User: The target is a DUF4352 domain-containing protein from Cyanobacteriota, possibly just one domain of it: MEVKVNELVYKILAADLEPLNPETQSLKLTIRCTNTNPRYDAVLAGSSLRLLIEDVPRAPTNNFYEVVSNQSALEGEFVFEVPTTVSTVVLQISDDTSEAIGQIPIQLSSANP

The starting binder is a nanobody: EVQLQASGGGLVQAGGSLRLSCAASGRTSSILLTAWFRQAPGKEREFVTAIIWANGKTSYTDSVKGRFTISRDNAKNTVYLEMNSLKPEDTAVYYCATLTFLRNGMLSDPDAYKYWGQGTQVTVSS

The predicted pose of the binder on its target:
């Protein structure tokens, strides 16, 4: 699943859940950011990502930022705390120069068969 | 509030070198990235280079790669631009600018930058 926000394309490559305690779990998203601009570099920063849990935005718990070279891609890991009772969240990605927003729904865990 | 002071411009012959400084004062702990832009007469302000304060990662526009080097002196809250192998097309007023928060987006957009220094003139003669 991917979304384009201005000249940056974001693709979720992995979504890994790990228990923290009975009420919370850690969600690690591996996201590829592709910079389609032919000339200029960009920033991929966790500060522009929010995980919407029942419409409440949550920031990542880790601090990631990197320069994404023009016509190149890189991958970043972004970690969120999520209640163990939640099965669906929305990744929201914003751009620092505009009101442009991308959203990617994420199905966390399926019920056991 | 952040104040920026750019300095070090001057007149130099082609092939020469200059070192620009961008000294920050005020709430310098809030600075996350410093960039240099330049504006030649009759042209729009264009991105030259940037450095992220925390991790030292850099970005350069293609026309200056290999000739310009951006660096930071943590003790002095100052960012430097070492300009080597200068060409007449490098003639411009050079501005430093800073971001106090990082968001996803292009480094080249001057509207993303909150604080700007005064310009310093660089003139490269043949």
């Amino acid at each position: 699943m991917e979304v384009k926000v201005n000249e940056l394309v974001y693709k979720i490559l992995a979504a890994d859940l790990e228990p923290l305690n009975p009420e919370t779990q850690s969600l690690k998203l591996t996201i590829r950011c592709t910079n389609t601009n032919p000339r200029y570099d960009a920033v991929l920063a966790g500060s522009s990502l929010r995980l919407l849990i029942e419409d409440v935005p949550r920031a990542p718990t880790n601090n990631f930022y990197e320069v994404v070279s023009n016509q190149s891609a890189l991958e970043g890991e972004f970690v969120f705390e999520v209640p163990t009772t939640v099965s669906t969240v929305v990744l929201q990605i914003s751009d620092d120069t505009s009101e442009a927003i991308g959203q990617i729904p994420i199905q966390l865990s399926s019920a056991n068969p | 509030e952040v104040q920026l002071q750019a300095s070090g411009g001057g007149l130099v012959q082609a092939g020469g070198s200059l070192r620009l400084s961008c000294a920050a004062s005020g709430r310098t702990s809030s600075i996350l990235l410093t960039a240099w832009f330049r504006q030649a007469p009759g042209k729009e302000r264009e991105f030259v280079t940037a450095i992220i304060w925390a991790n030292g990662k850099t970005s350069y526009t293609d026309s200056v790669k290999g000739r310009f080097t951006i660096s930071r002196d943590n003790a002095k809250n100052t960012v430097y631009l070492e300009m080597n192998s200068l060409k007449p097309e490098d003639t411009a007023v050079y501005y430093c600018a800073t971001l106090t928060f990082l968001r996803n987006g292009m480094l080249s957009d001057p509207d993303a930058y909150k604080y700007w220094g005064q310009g310093t003139q660089v003139t490269v003669s043949s």

Where do they meet?

Expert: Numbering each chain sequentially, the binder's CDR3 runs along the target's D41 to A45, pairing backbone to backbone with D41 and V43, and reaches the helical S47 and S48 and a loop bearing D96. CDR2 rests on the target's strand residues Y65 and E66. All structures and binding changes here are computed, and none is confirmed by measurement.

User: Is S59K+M106F expected to enhance or reduce affinity?

Expert: It is expected to reduce it greatly. In the incumbent, the best design so far, S59 hydrogen-bonds to the target's D41, and M106 nestles among the target's L8, N37, Y40 and A42. The mutant has no reliable pose. Either larger side chain may fit poorly, but their effects cannot be separated.

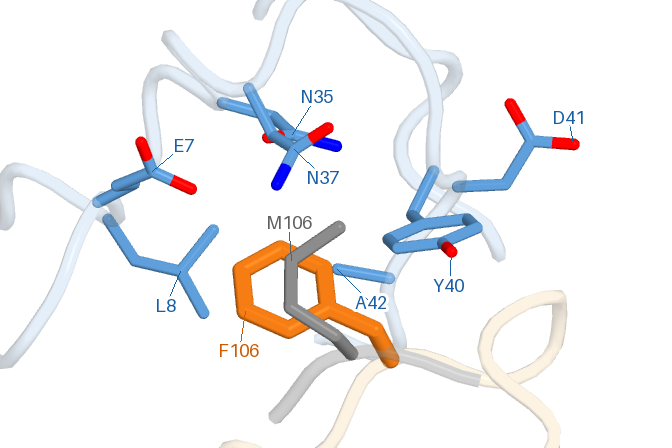
M106F near the target's L8, N37, Y40 and A42, with the old side chain gray, the new one orange and target residues blue. Dashes in these pictures mark polar contacts in a single prediction; the text follows the consensus of the predictions, so the two can differ.

User: Is I52V+N104D predicted to improve on the incumbent?

Expert: No, it is a large predicted step backward. I52 leans on the target's Y65, while N104 sits against the target's Y10, L44 and S48 and hydrogen-bonds to the backbone of A45. No dependable complex emerges for the mutant. Aspartate brings a charge and lacks asparagine's side-chain hydrogen-bond donor, a plausible cost, though the shorter valine may contribute.

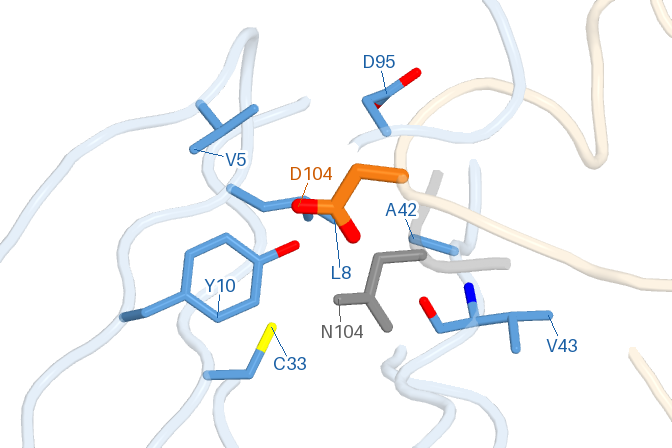
N104D, laid onto the earlier pose, near the target's L8, Y10, V43 and D95.

User: Is predicted binding lost with G105S?

Expert: Yes, it declines. Serine keeps this CDR3 position's backbone hydrogen bond with the target's V43, but neighbouring N104 loses its backbone bond with the target's D96. Despite new packing elsewhere, even a small side chain seems to disturb the loop.

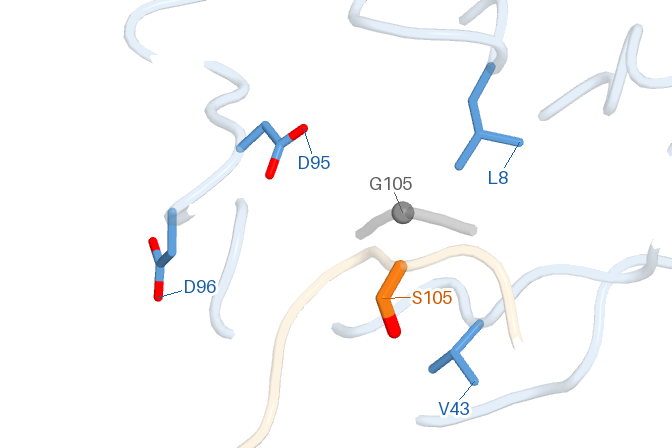
G105S beside the target's L8, V43, D95 and D96.

User: Weaker or stronger in the model: the binder with S59N?

Expert: Much weaker. Serine, in CDR2, touches and hydrogen-bonds to the target's D41, whereas asparagine leaves the pose uncertain. Both can donate hydrogen bonds, so serine's small size or geometry probably matters.

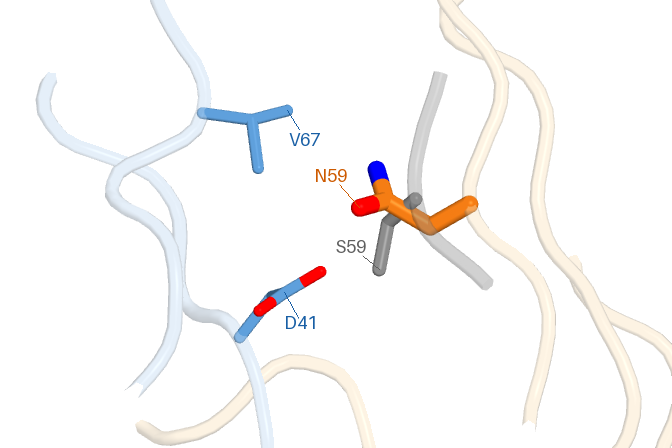
S59N with the target's D41 and V67.

User: State whether G105N is predicted to be favourable or unfavourable for binding.

Expert: Unfavourable, by prediction. Asparagine keeps the backbone bond with the target's V43, touches its L8 and hydrogen-bonds to its Y10 and S48. However, the binder's N104 comes away from Y10, and K57 loses its salt bridge with the target's E66. The added contacts appear to displace useful ones.

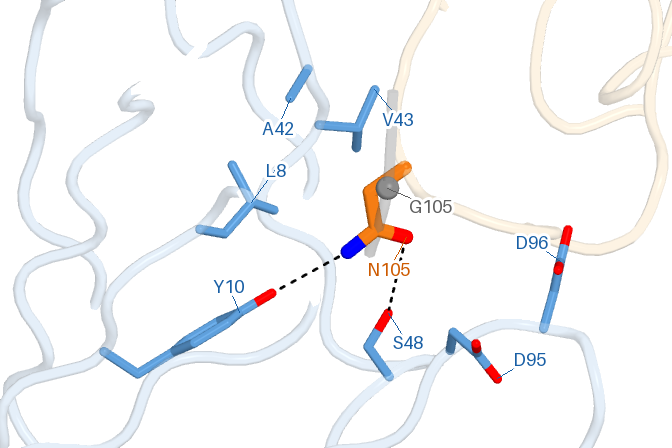
G105N among the target's L8, Y10, V43 and S48.

User: Should L102A+L107Y raise or lower the computed affinity?

Expert: It should lower it sharply. In CDR3, L102 rests on the target's Y65, and L107 covers the target's D41, A42 and V43. The mutant cannot be placed with confidence. Alanine removes hydrophobic surface and tyrosine adds bulk, and either could be responsible.

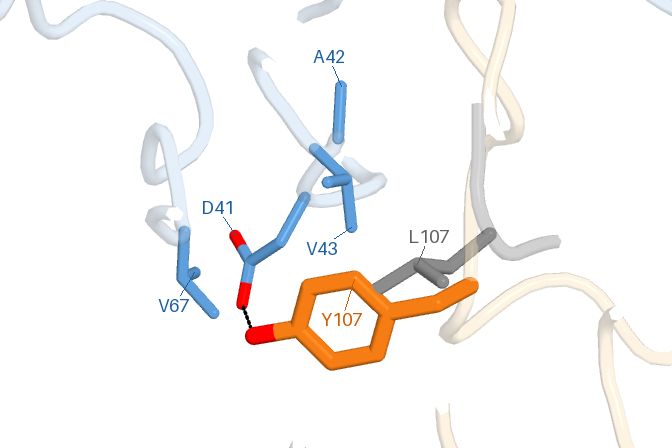
L107Y beside the target's D41, A42, V43 and V67.

User: Does R103V+G105S beat the incumbent in the predictions?

Expert: No, it falls far behind. R103 lies against the target's D96, while valine only grazes the target's S47 and S48. S105 still pairs with the target's V43, but N104 loses its backbone bond to S48. G105S alone costs less, suggesting that losing arginine beside an acidic residue adds harm.

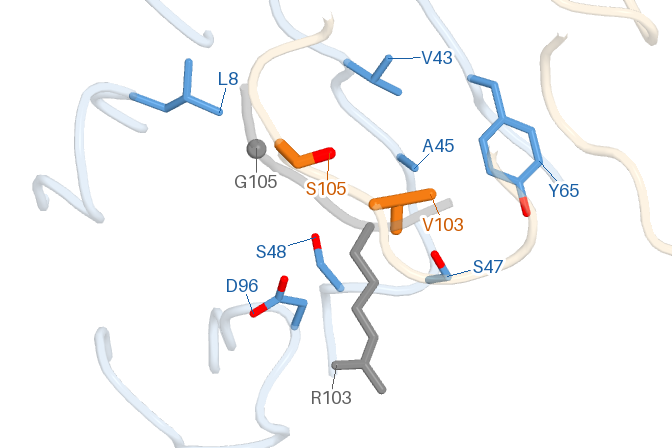
R103V+G105S with the target's V43, S47, S48 and D96.

User: Does I52L+S108D give up modelled binding?

Expert: Yes, binding is modelled to drop. In CDR2, leucine extends position 52's contact from the target's Y65 to E66 and V67. In CDR3, aspartate touches the target's Y40 just as serine does. These contacts do not explain the decline, and neither replacement is isolated.

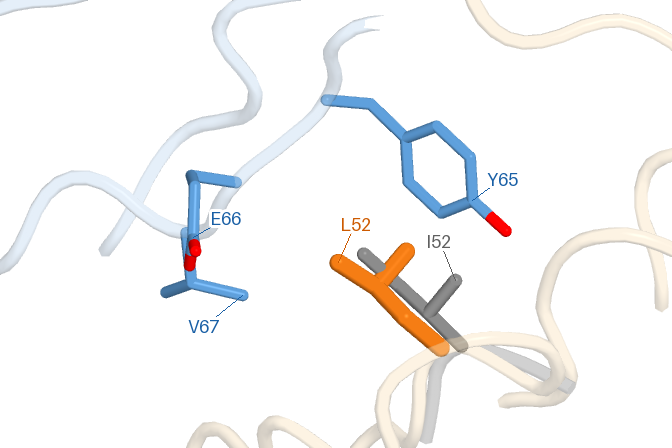
I52L against the target's Y65, E66 and V67.

User: Is the binder with A54R predicted to be weaker or stronger?

Expert: Predicted to be stronger, so it becomes the incumbent. Alanine merely touches the target's Y65, while arginine also hydrogen-bonds to it. Nearby, N55 trades contact with Y65 for a hydrogen bond to the target's E66, and I52 and K57 reach the target's V67. The long polar side chain seems to seat CDR2 better along this strand.

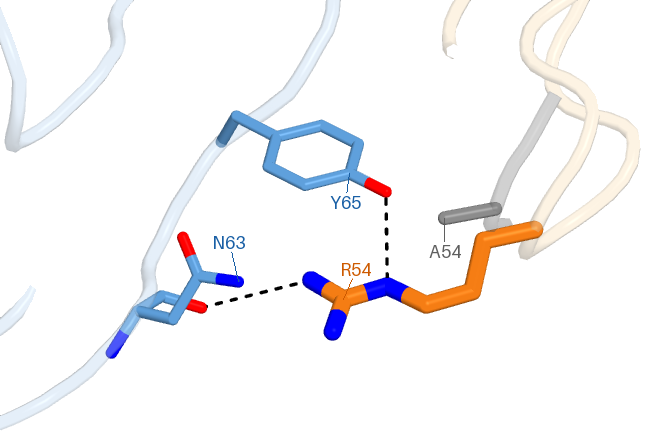
A54R with the target's N63 and Y65.

User: Is M106R computed to be favourable or unfavourable?

Expert: Unfavourable in the computation. Arginine stays on the target's Y40, forms a salt bridge with its E7 and gains a backbone hydrogen bond to its T97. It gives up methionine's packing on the target's L8, N37 and A42, and L107 stops packing on D41. Here the polar gains apparently fall short of the losses.

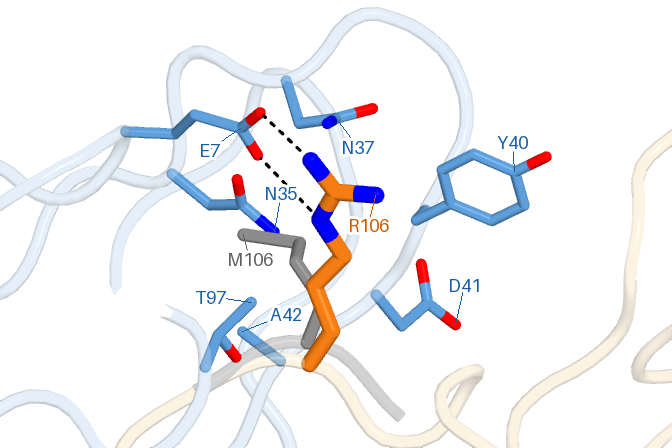
M106R among the target's E7, N37, Y40, A42 and T97.

User: Is R103V+G105M expected to enhance affinity or reduce it?

Expert: Expect a steep reduction. The incumbent's R103 touches the target's D96 and G105 pairs with the target's V43, but the mutant finds no trustworthy pose. Methionine may crowd a spot suited to glycine, although the missing arginine could also account for it.

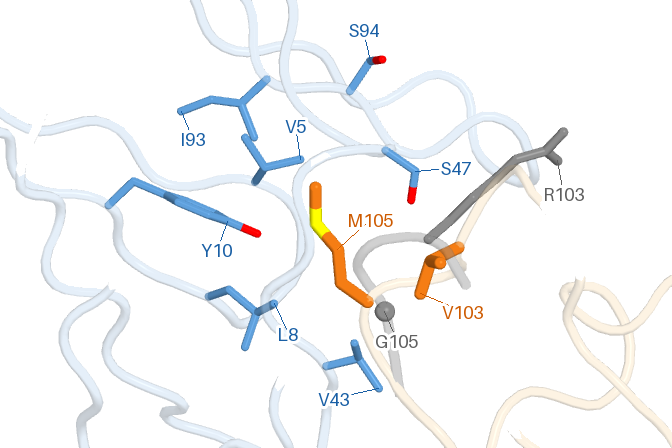
R103V+G105M near the target's L8, Y10, V43 and S47.

User: Is R103G a predicted improvement on the incumbent?

Expert: No, it is a major predicted setback. The contact with the target's D96 disappears, and glycine hardly brushes the target's D95. CDR2 also loses its contacts with the target's V67 and the bond from N55 to the target's E66. Removing the charge, loosening the loop, or both could explain this.

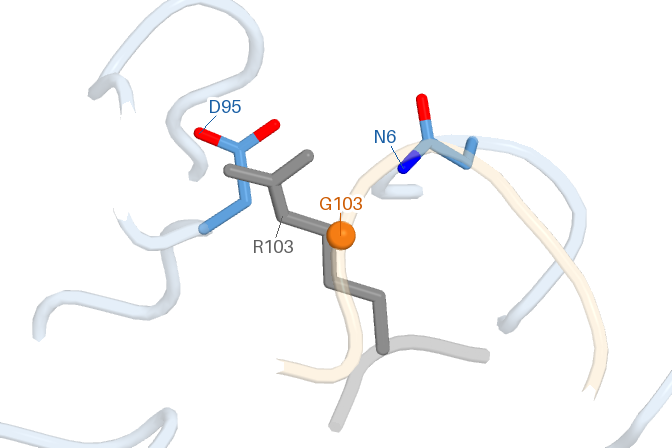
R103G, with the old binder laid onto the new pose, near the target's N6 and D95.

User: Is binding predicted to be lost with K57L?

Expert: Yes, it is predicted to fall heavily. Lysine, in CDR2, forms a salt bridge with the target's E66 and touches its V67. Leucine scarcely reaches either, and N55 also loses its bond to E66. The carboxylate seems to need a polar partner.

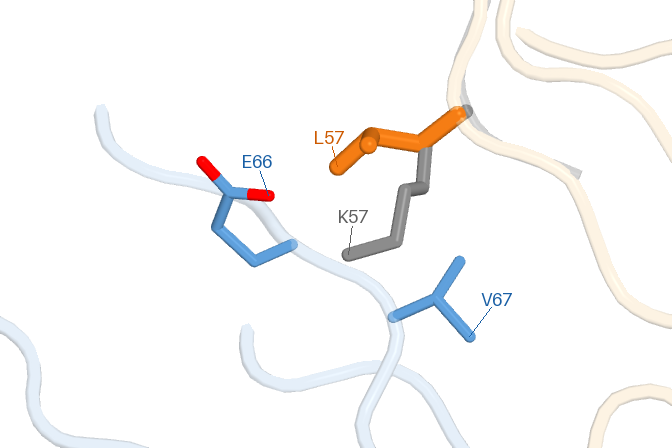
K57L beside the target's E66 and V67.

User: Weaker or stronger, as modelled: the binder with K57H+M106R?

Expert: Stronger, as modelled, and both replacements join A54R in the incumbent. Histidine touches and hydrogen-bonds to the target's E66 in place of lysine's salt bridge. R106 exchanges packing on the target's L8, N37 and A42 for a salt bridge with E7. Some bonds go, including R54's to the target's Y65 and L107's to its D41. Since M106R alone fares worse, histidine appears to tip the balance, though it may do so only in this pairing.

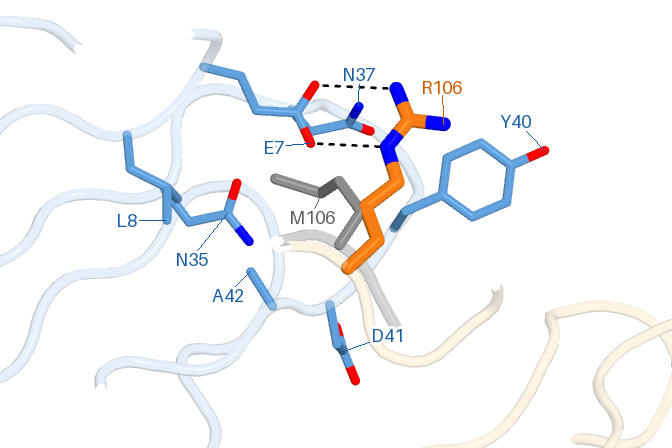
M106R with the target's E7, L8, N37, Y40 and A42.

User: State whether F101Q looks favourable or unfavourable for predicted binding.

Expert: It looks favourable, and it is carried forward. Phenylalanine touches the target's S47, while glutamine makes no lasting target contact. Its CDR3 neighbours gain instead: L102 reaches the target's V43, R103 hydrogen-bonds to the backbone of S47, and L107 recovers its backbone bond with the target's D41. Removing the ring may let the loop settle closer.

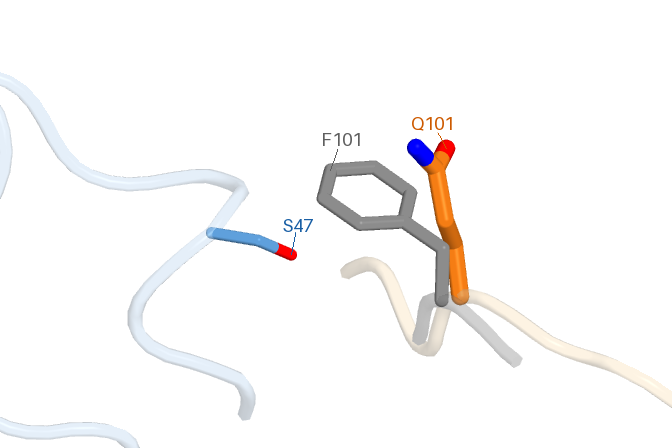
F101Q near the target's S47.

User: Is R54Q+S108A expected to be affinity-enhancing or affinity-reducing?

Expert: Expected to be strongly reducing. In this incumbent, R54 hydrogen-bonds to the backbone of the target's N63 and Y65. Glutamine still bonds to Y65 but misses N63, and N55 loses its bond to the target's E66. Alanine, like serine, touches the target's Y40. Glutamine's shorter reach is a plausible cause, but S108A may share the blame.

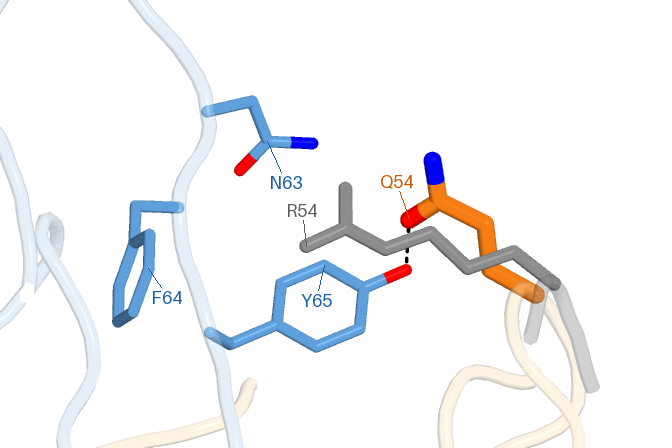
R54Q with the target's N63, F64 and Y65.

User: Does R103V come out ahead of the incumbent in the predictions?

Expert: No, it comes out far behind. Arginine now forms a salt bridge with the target's D96 and a hydrogen bond to the backbone of the target's S47. Valine touches D96 but can make neither, and R54, L102 and R106 also lose contacts. Together with R103G, this suggests the position needs length and positive charge.

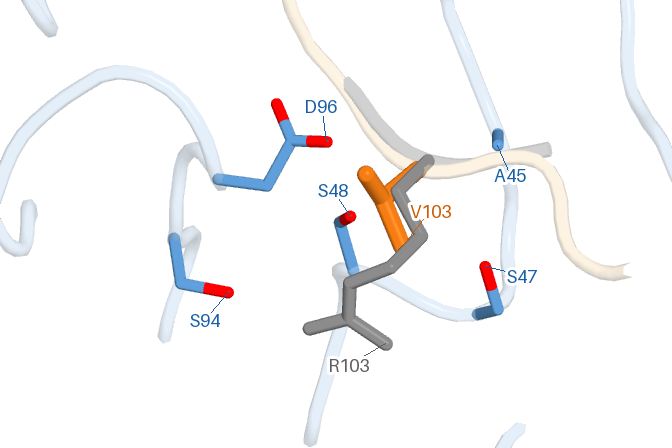
R103V among the target's S47, S48 and D96.

User: Is computed binding lost with N104W?

Expert: Yes, it declines severely. N104 hydrogen-bonds to the target's Y10 and the backbone of its A45 and S94, while its own backbone bonds to the target's S48 and D96. With tryptophan, no credible pose appears. The large ring probably neither fits nor reproduces that network.

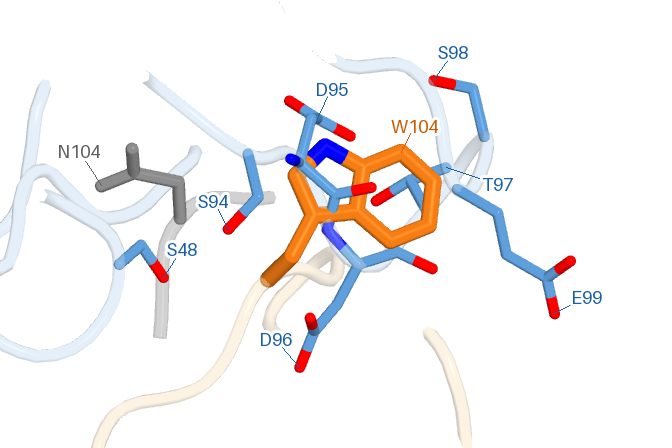
N104W, laid onto the earlier pose, near the target's S48, S94, D95 and D96.

User: Which design is best overall?

Expert: It is A54R+K57H+F101Q+M106R, which has a confidently modelled interface and is predicted to bind far better than the start: EVQLQASGGGLVQAGGSLRLSCAASGRTSSILLTAWFRQAPGKEREFVTAIIWRNGHTSYTDSVKGRFTISRDNAKNTVYLEMNSLKPEDTAVYYCATLTQLRNGRLSDPDAYKYWGQGTQVTVSS

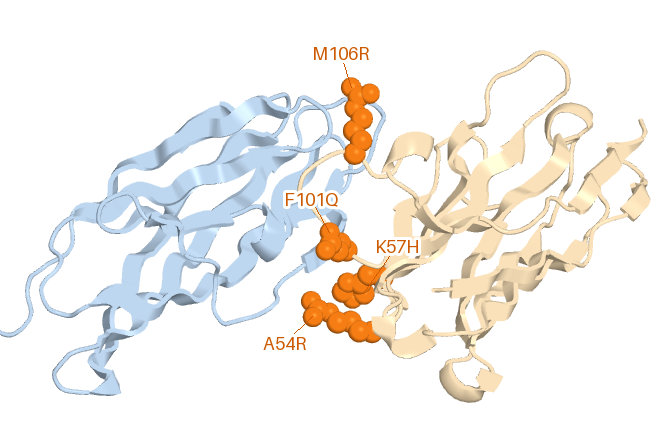
The final complex, with the target pale blue, the binder pale orange and the side chains that differ from the start as orange spheres.

User: What does this target want from a binder?

Expert: The predictions favour a CDR3 paired closely with the backbone of the target's D41 and V43. That loop does best with R103 facing the target's D96, N104 filling the polar site by the target's Y10, A45 and S48, and glycine at 105. Glutamine is preferred to phenylalanine at 101. The leucines at 102 and 107 supply hydrophobic packing, though they are only tested together. R106 reaches the target's E7, but appears in an improved design only alongside H57.

In CDR2, the predictions favour a long hydrogen-bond donor at 54 for the backbone of the target's N63 and Y65, a polar partner at 57 for its E66, and a small serine at 59 for its D41.

They argue against a side chain at 105, bulk at 104 or 59, and leucine or valine in place of the residues that bond to the target's E66 and D96. Extra contacts at one position are no guarantee of better predicted binding, especially when neighbouring residues lose theirs.